The target is a PTS EIIA type-2 domain-containing protein from Bacillota.

Target sequence: MDTSLIFLDVDFASKDELFETMSGWLFEHGYVNDTYQGALARRERQFPTGLKIPGHQLAIPHTDSECIERPGLVFVRPRKPLVFQEMCSGDLVDAEMIFILLVKNKSDQMPLLSGLMSRFNDRALMDRLSSEKNPEVIAELLKSCVKGDAVCLS

Starting binder: QPIKDMTEFQLENLLGDVDDNILVAKWKISVAKQYAKSPARDERLLRHYQNKAAEIIRLLRAMQ

The predicted pose of the binder on its target:
């Protein structure tokens, strides 16, 4: 995992501000093309990605692989939770952690999502991700989240 | 946009999005059972998305 994709204790007023700021950063650093921000926002409206897991609430925003130039997993832990809607149900979620999925090959999406979902049940892991302050440690924890599904993220 | 008016490309993308929700609904059912909570709402949501996926698949096959 690349520690440059880890954003801790950041301030955003809303998920829309998060999407705008992160899309700009990802575009400038060659991760996404210029259609990404619109596609991400549209996809989140149509298929919300908020999740309530044991002890935590989070979101996993992602969009069409056509927008992605470099694969990656972006970890954002804002200082204040951001309101999302829950995946499937649409209920309100106060996301304390946001995992932006950059899936370049569409065939990698389901394995990545499956691997993340299996790790979201690990309370000790998620408690560490919620409180850890060292980006290098967070990078190692996130690396463990994808190992079990043999998903190649570069 | 009505599903019947979607292109093959649009339907394939929609199916991918629906499949994500199927995966998560199954995961929620597993979590509910693990914590001795009723999975009934999640089971209804799972059925809803499975039915939607089946409709998309039928449309995609009709285009071939």
């Amino acid at each position: 995992m690349d520690t440059s994709l880890i954003f801790l204790d950041v301030d955003f007023a809303s998920k829309d501000e998060l999407f705008e700021t992160m899309s700009g950063w990802l575009f400038e650093h060659g991760y996404v093309n210029d259609t990404y921000q619109g596609a991400l926002a549209r996809r989140e409206r149509q298929f919300p990605t908020g999740l309530k897991i044991p002890g935590h609430q989070l979101a996993i925003p992602h969009t069409d692989s056509e927008c992605i130039e470099r694969p990656g997993l972006v970890f954002v832990r804002p200082r204040k939770p951001l309101v999302f809607q829950e995946m499937c149900s649409g209920d309100l979620v106060d996301a304390e952690m946001i995992f932006i999925l950059l899936v370049k090959n569409k065939s990698d999406q389901m394995p990545l999502l499956s691997g993340l979902m299996s790790r979201f049940n690990d309370r000790a892991l998620m408690d560490r991700l919620s409180s850890e302050k060292n980006p290098e440690v967070i990078a190692e924890l996130l690396k463990s989240c994808v190992k079990g599904d043999a998903v190649c993220l570069s | 946009q009505p599903i019947k008016d979607m292109t093959e490309f649009q339907l394939e993308n929609l199916l991918g999005d629906v499949d994500d929700n199927i995966l998560v609904a199954k995961w929620k059912i597993s979590v509910a059972k693990q914590y001795a909570k009723s999975p009934a709402r999640d089971e209804r949501l799972l059925r809803h998305y499975q039915n939607k996926a089946a409709e998309i698949i039928r449309l995609l096959r009709a285009m071939q």

All structures and binding changes here come from computational predictions for each variant, not from measurements.

Problem: What does D17A, in the binder's first helix, do to the starting design?

Solution: The modelled interface improves. The binder's Asp17 forms a salt bridge with the target's Arg43 and touches its Phe47; alanine keeps only the Phe47 contact. Elsewhere, binder Asn13 now meets target Asp64, and binder Trp27 hydrogen bonds to target Asn121. A small nonpolar group may suit the aromatic Phe47 better than a charge does. This design becomes the template, the running best on which changes are made.

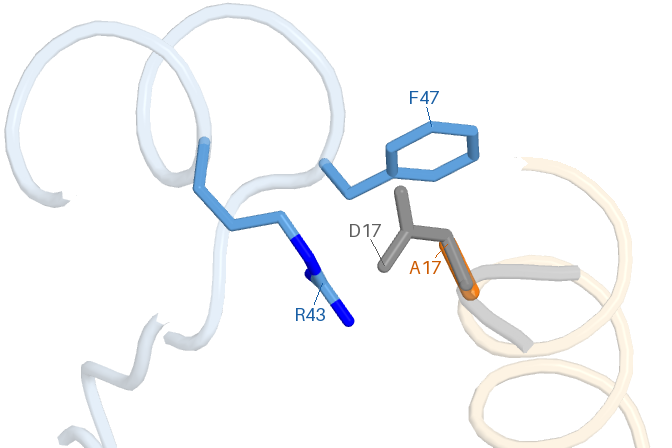
D17A beside the target's Arg43 and Phe47, with the old side chain gray, the new one orange and target residues blue. These views use one predicted model apiece and draw its polar contacts as dashes; the text counts only contacts that most of the models share.

Problem: How does N13Y fare, one turn earlier on that helix?

Solution: The modelled interface holds level, and the template stays. Tyrosine keeps asparagine's contact with the target's Asp64 and reaches its Arg43. Losses elsewhere may offset this: binder Asn21 gives up touching target Met87 and hydrogen bonding to the Cys88 backbone, and binder Trp27 loses its new hydrogen bond.

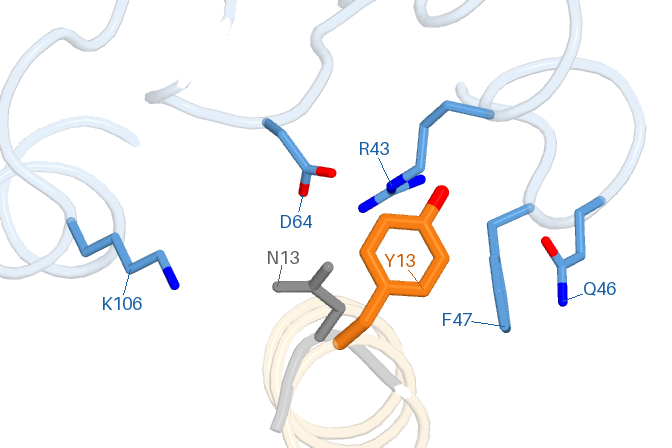
N13Y with the target's Arg43, Asp64 and Lys106.

Problem: What about Y35L, near the far end of the first helix?

Solution: Little changes in the modelled interface, so the template keeps Tyr35. Its ring rests against the target's Pro54, while leucine finds no lasting contact, suggesting that the ring contributes little.

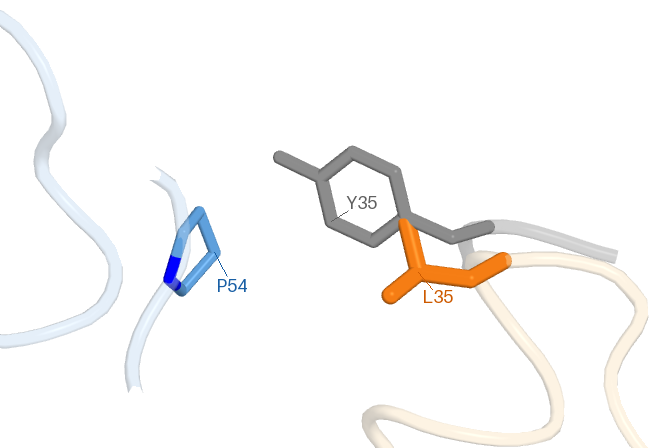
Y35L near the target's Pro54.

Problem: What happens when D20E lengthens an acid midway along the first helix?

Solution: This improves the modelled interface, and Glu20 joins the template. Like aspartate, it forms a salt bridge with the target's Arg43 and hydrogen bonds to its His62 and Gln109. Its packing extends beyond target Leu113 to His62 and Met110, though binder Trp27 loses its bond to target Asn121. The extra methylene probably fills the site better while preserving the polar network.

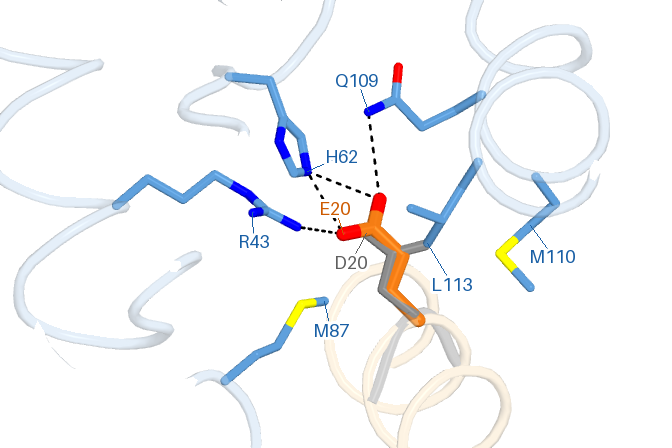
D20E among the target's Arg43, His62, Gln109, Met110 and Leu113.

Problem: What follows from R41L, in the binder's second helix?

Solution: The modelled interface deteriorates, and the change is dropped. The binder's Arg41 pairs with the target's Asp91, whereas the shorter, uncharged leucine has no stable partner. The missing salt bridge is the likely cost.

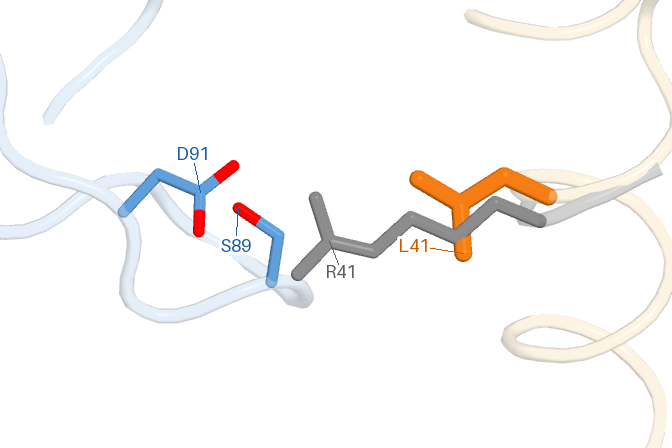
R41L near the target's Ser89 and Asp91.

Problem: Does F9Y, adding a hydroxyl early in the first helix, make a difference?

Solution: The modelled interface is much the same, so the template retains Phe9. Ring contact with the target's Glu66 gives way to a hydrogen bond with that residue, apparently an even trade.

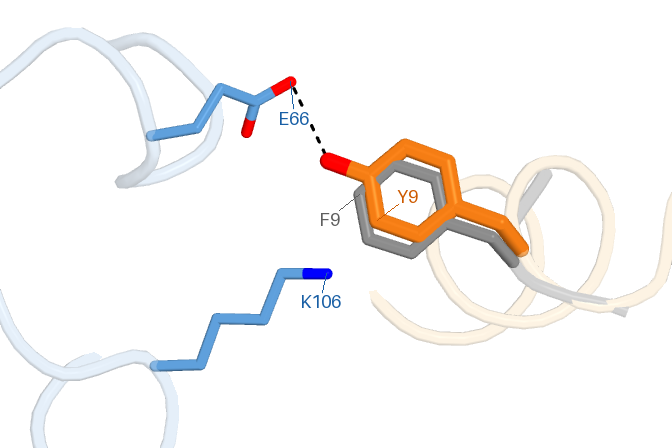
F9Y with the target's Glu66 and Lys106.

Problem: How does V31L work out, late in the first helix?

Solution: It leaves the modelled interface about level and is not kept. Valine only grazes the target's Asn121, while leucine leans on its Pro54, and binder Trp27 regains its bond to Asn121. The contacts do not explain why these additions bring no gain.

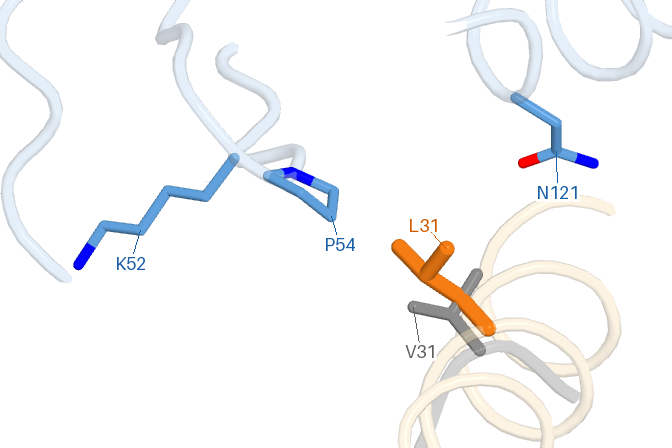
V31L with the target's Lys52, Pro54 and Asn121.

Problem: What if K28R exchanges one positive side chain for another in the first helix?

Solution: Here the modelled interface deteriorates, so the template keeps Lys28. Both residues lie against the target's Glu86 and form a salt bridge with it, but only lysine hydrogen bonds to the backbone of target Met87. Arginine's broad, flat tip may fit that spot less well.

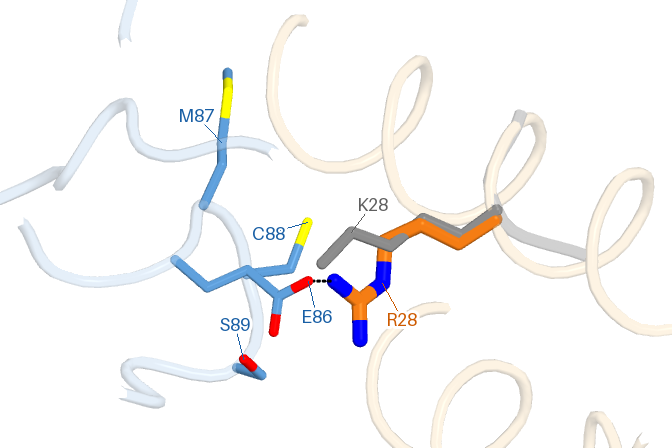
K28R beside the target's Glu86, Met87 and Cys88.

Problem: What comes of V31Q, which puts a polar side chain late in the first helix?

Solution: The modelled interface neither improves nor deteriorates, and valine stays. Glutamine turns a glancing contact with the target's Asn121 into a hydrogen bond, and binder Trp27 bonds to Asn121 too. Such bonds may be worth little more than those to water that they replace.

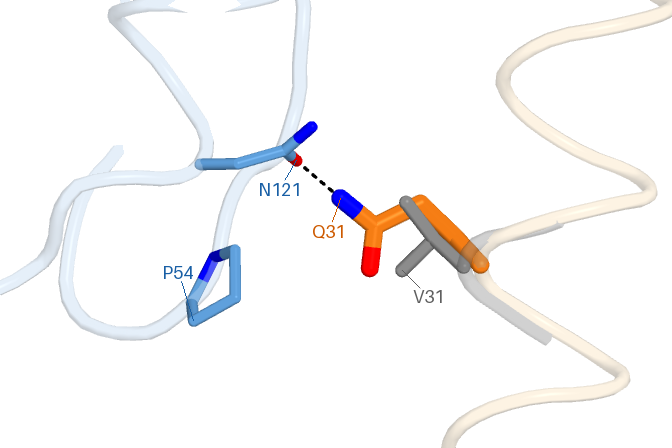
V31Q with the target's Pro54 and Asn121.

Problem: How does the template respond to E20Y, an aromatic ring in the middle of its first helix?

Solution: The modelled interface deteriorates sharply, and Glu20 remains. Glutamate ties together the target's Arg43, His62 and Gln109; with tyrosine, the binder cannot be placed reliably, so its new contacts are unknown. Plausibly the ring is too bulky for this site.

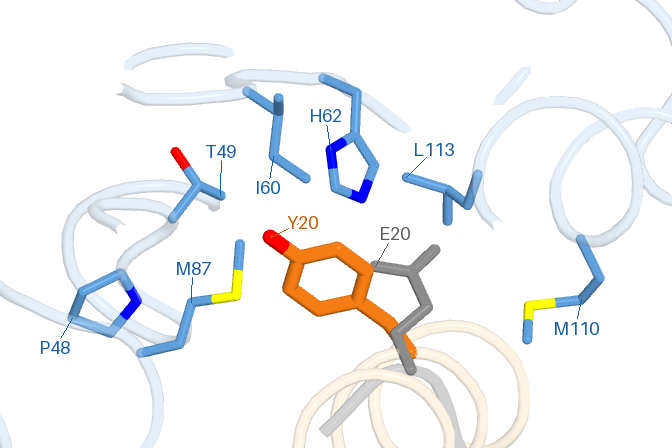
E20Y with the target's His62, Met87, Met110 and Leu113.

Problem: What does Y35A do by trimming a side chain near the first helix's end to a methyl group?

Solution: The modelled interface holds steady, and the template is unchanged. Alanine loses tyrosine's contact with the target's Pro54 and makes no stable replacement. As with leucine, that contact looks dispensable.

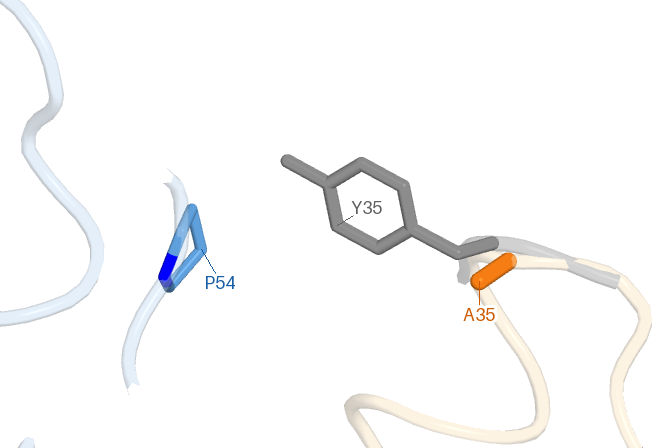
Y35A near the target's Pro54.

Problem: What is the effect of N13D, which adds a negative charge to the first helix?

Solution: There is no clear shift in the modelled interface, so the change is set aside. In the current template, Asn13 touches the target's Asp64 and hydrogen bonds to its Lys106. Aspartate makes a salt bridge with Lys106 but sits near the negative Asp64, so attraction and repulsion may cancel.

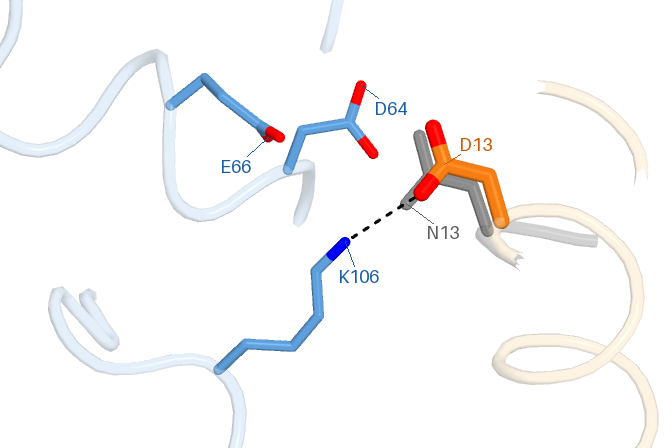
N13D among the target's Asp64, Glu66 and Lys106.

Problem: How does V24M fare, with a longer nonpolar side chain in the middle of the first helix?

Solution: The modelled interface deteriorates greatly, and the template keeps Val24. Valine nestles against the target's Met87, Cys88 and Met117. Methionine keeps these neighbours and reaches target Leu51, but binder Lys28 loses its packing against target Glu86. The longer chain may crowd an already filled space.

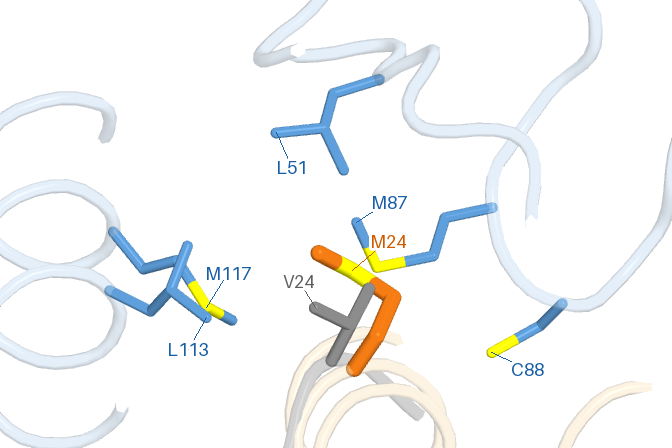
V24M among the target's Leu51, Met87, Cys88 and Met117.

Problem: What happens with N21Y, which swaps an amide for a ring midway along the first helix?

Solution: The modelled interface improves, and Tyr21 enters the template. Asparagine touches the target's Met87 and Cys88 and hydrogen bonds to the Cys88 backbone. Tyrosine still touches both, adds target Phe47, and bonds to the backbone of target Pro48 instead. Binder Trp27 also gains contact with target Leu51. The ring probably helps by spanning two target loops with nonpolar surface to cover.

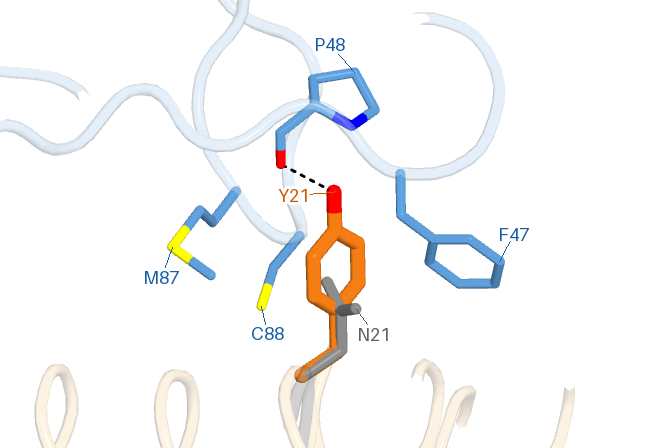
N21Y with the target's Phe47, Pro48, Met87 and Cys88.

Problem: Does Y35I, a branched side chain toward the first helix's end, alter the prediction?

Solution: The modelled interface is essentially unmoved, so tyrosine stays. Isoleucine fails to maintain the contact with the target's Pro54, again without evident cost.

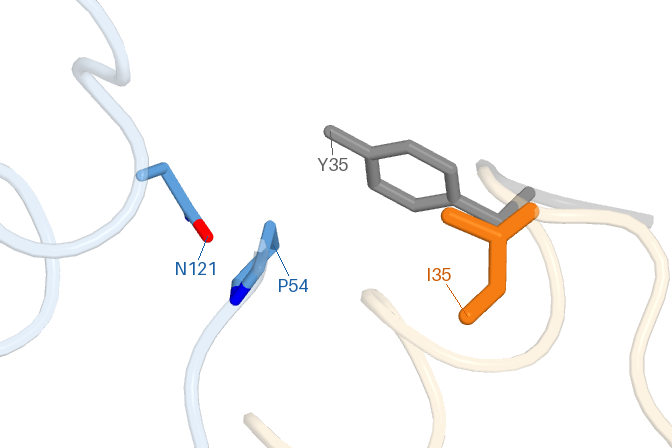
Y35I near the target's Pro54 and Asn121.

Problem: What if E20Q removes a charge from the middle of the first helix while keeping the shape?

Solution: The modelled interface comes out about the same, and the template retains Glu20. Glutamine replaces the salt bridge to the target's Arg43 with a hydrogen bond, still bonds to its His62 and Gln109, and still touches its Met110 and Leu113. Taken with aspartate and tyrosine, this suggests that reach and hydrogen bonding matter more here than charge.

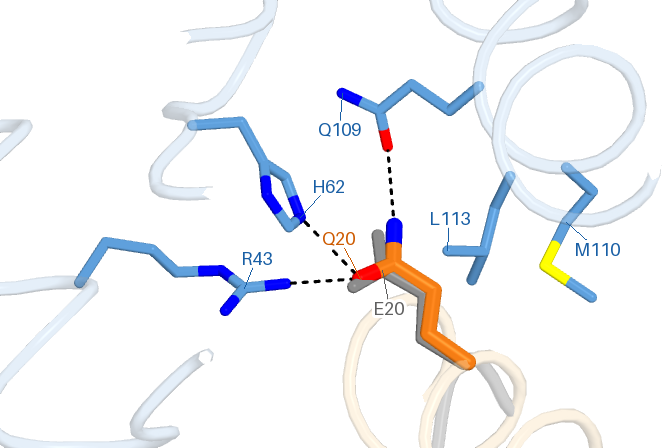
E20Q among the target's Arg43, His62, Gln109, Met110 and Leu113.

The best design overall is D17A+D20E+N21Y, whose modelled interface is confidently predicted and greatly improved over the start.

Final binder: QPIKDMTEFQLENLLGAVDEYILVAKWKISVAKQYAKSPARDERLLRHYQNKAAEIIRLLRAMQ

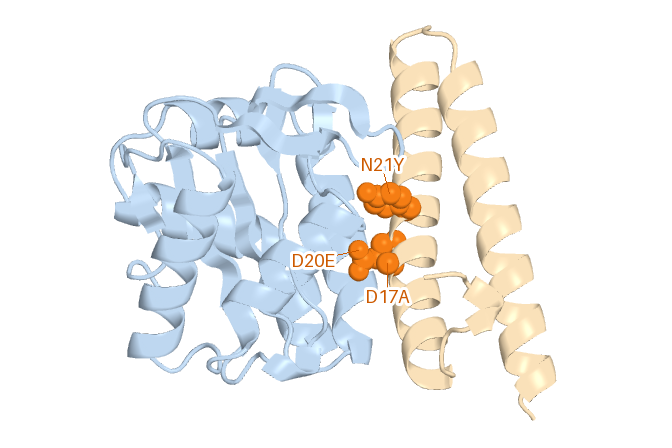
The whole final complex, with the target pale blue, the binder pale orange and the side chains of D17A+D20E+N21Y as orange spheres.

Against this target, the predictions favor an interface carried by the middle of the binder's first helix. They prefer small, nonpolar alanine to aspartate at position 17, where it joins binder Leu14 and Val18 around the target's Phe47. Position 20 suits glutamate or glutamine, which bond to target Arg43, His62 and Gln109 while reaching Met110. Position 21 suits a tyrosine linking the target's Phe47 and Cys88 loops.

The predictions also favor keeping the binder's compact Val24, its Lys28 for target Glu86 and the Met87 backbone, and its Arg41 for target Asp91. The binder's Leu23, Trp27, Leu45 and Tyr49 supply further nonpolar contact, though no trial tests them. The changes to avoid are tyrosine at 20 and methionine at 24 above all, followed by arginine at 28 and leucine at 41. Binder positions 9, 13, 31 and 35 tolerate every change tried, with no clear predicted gain.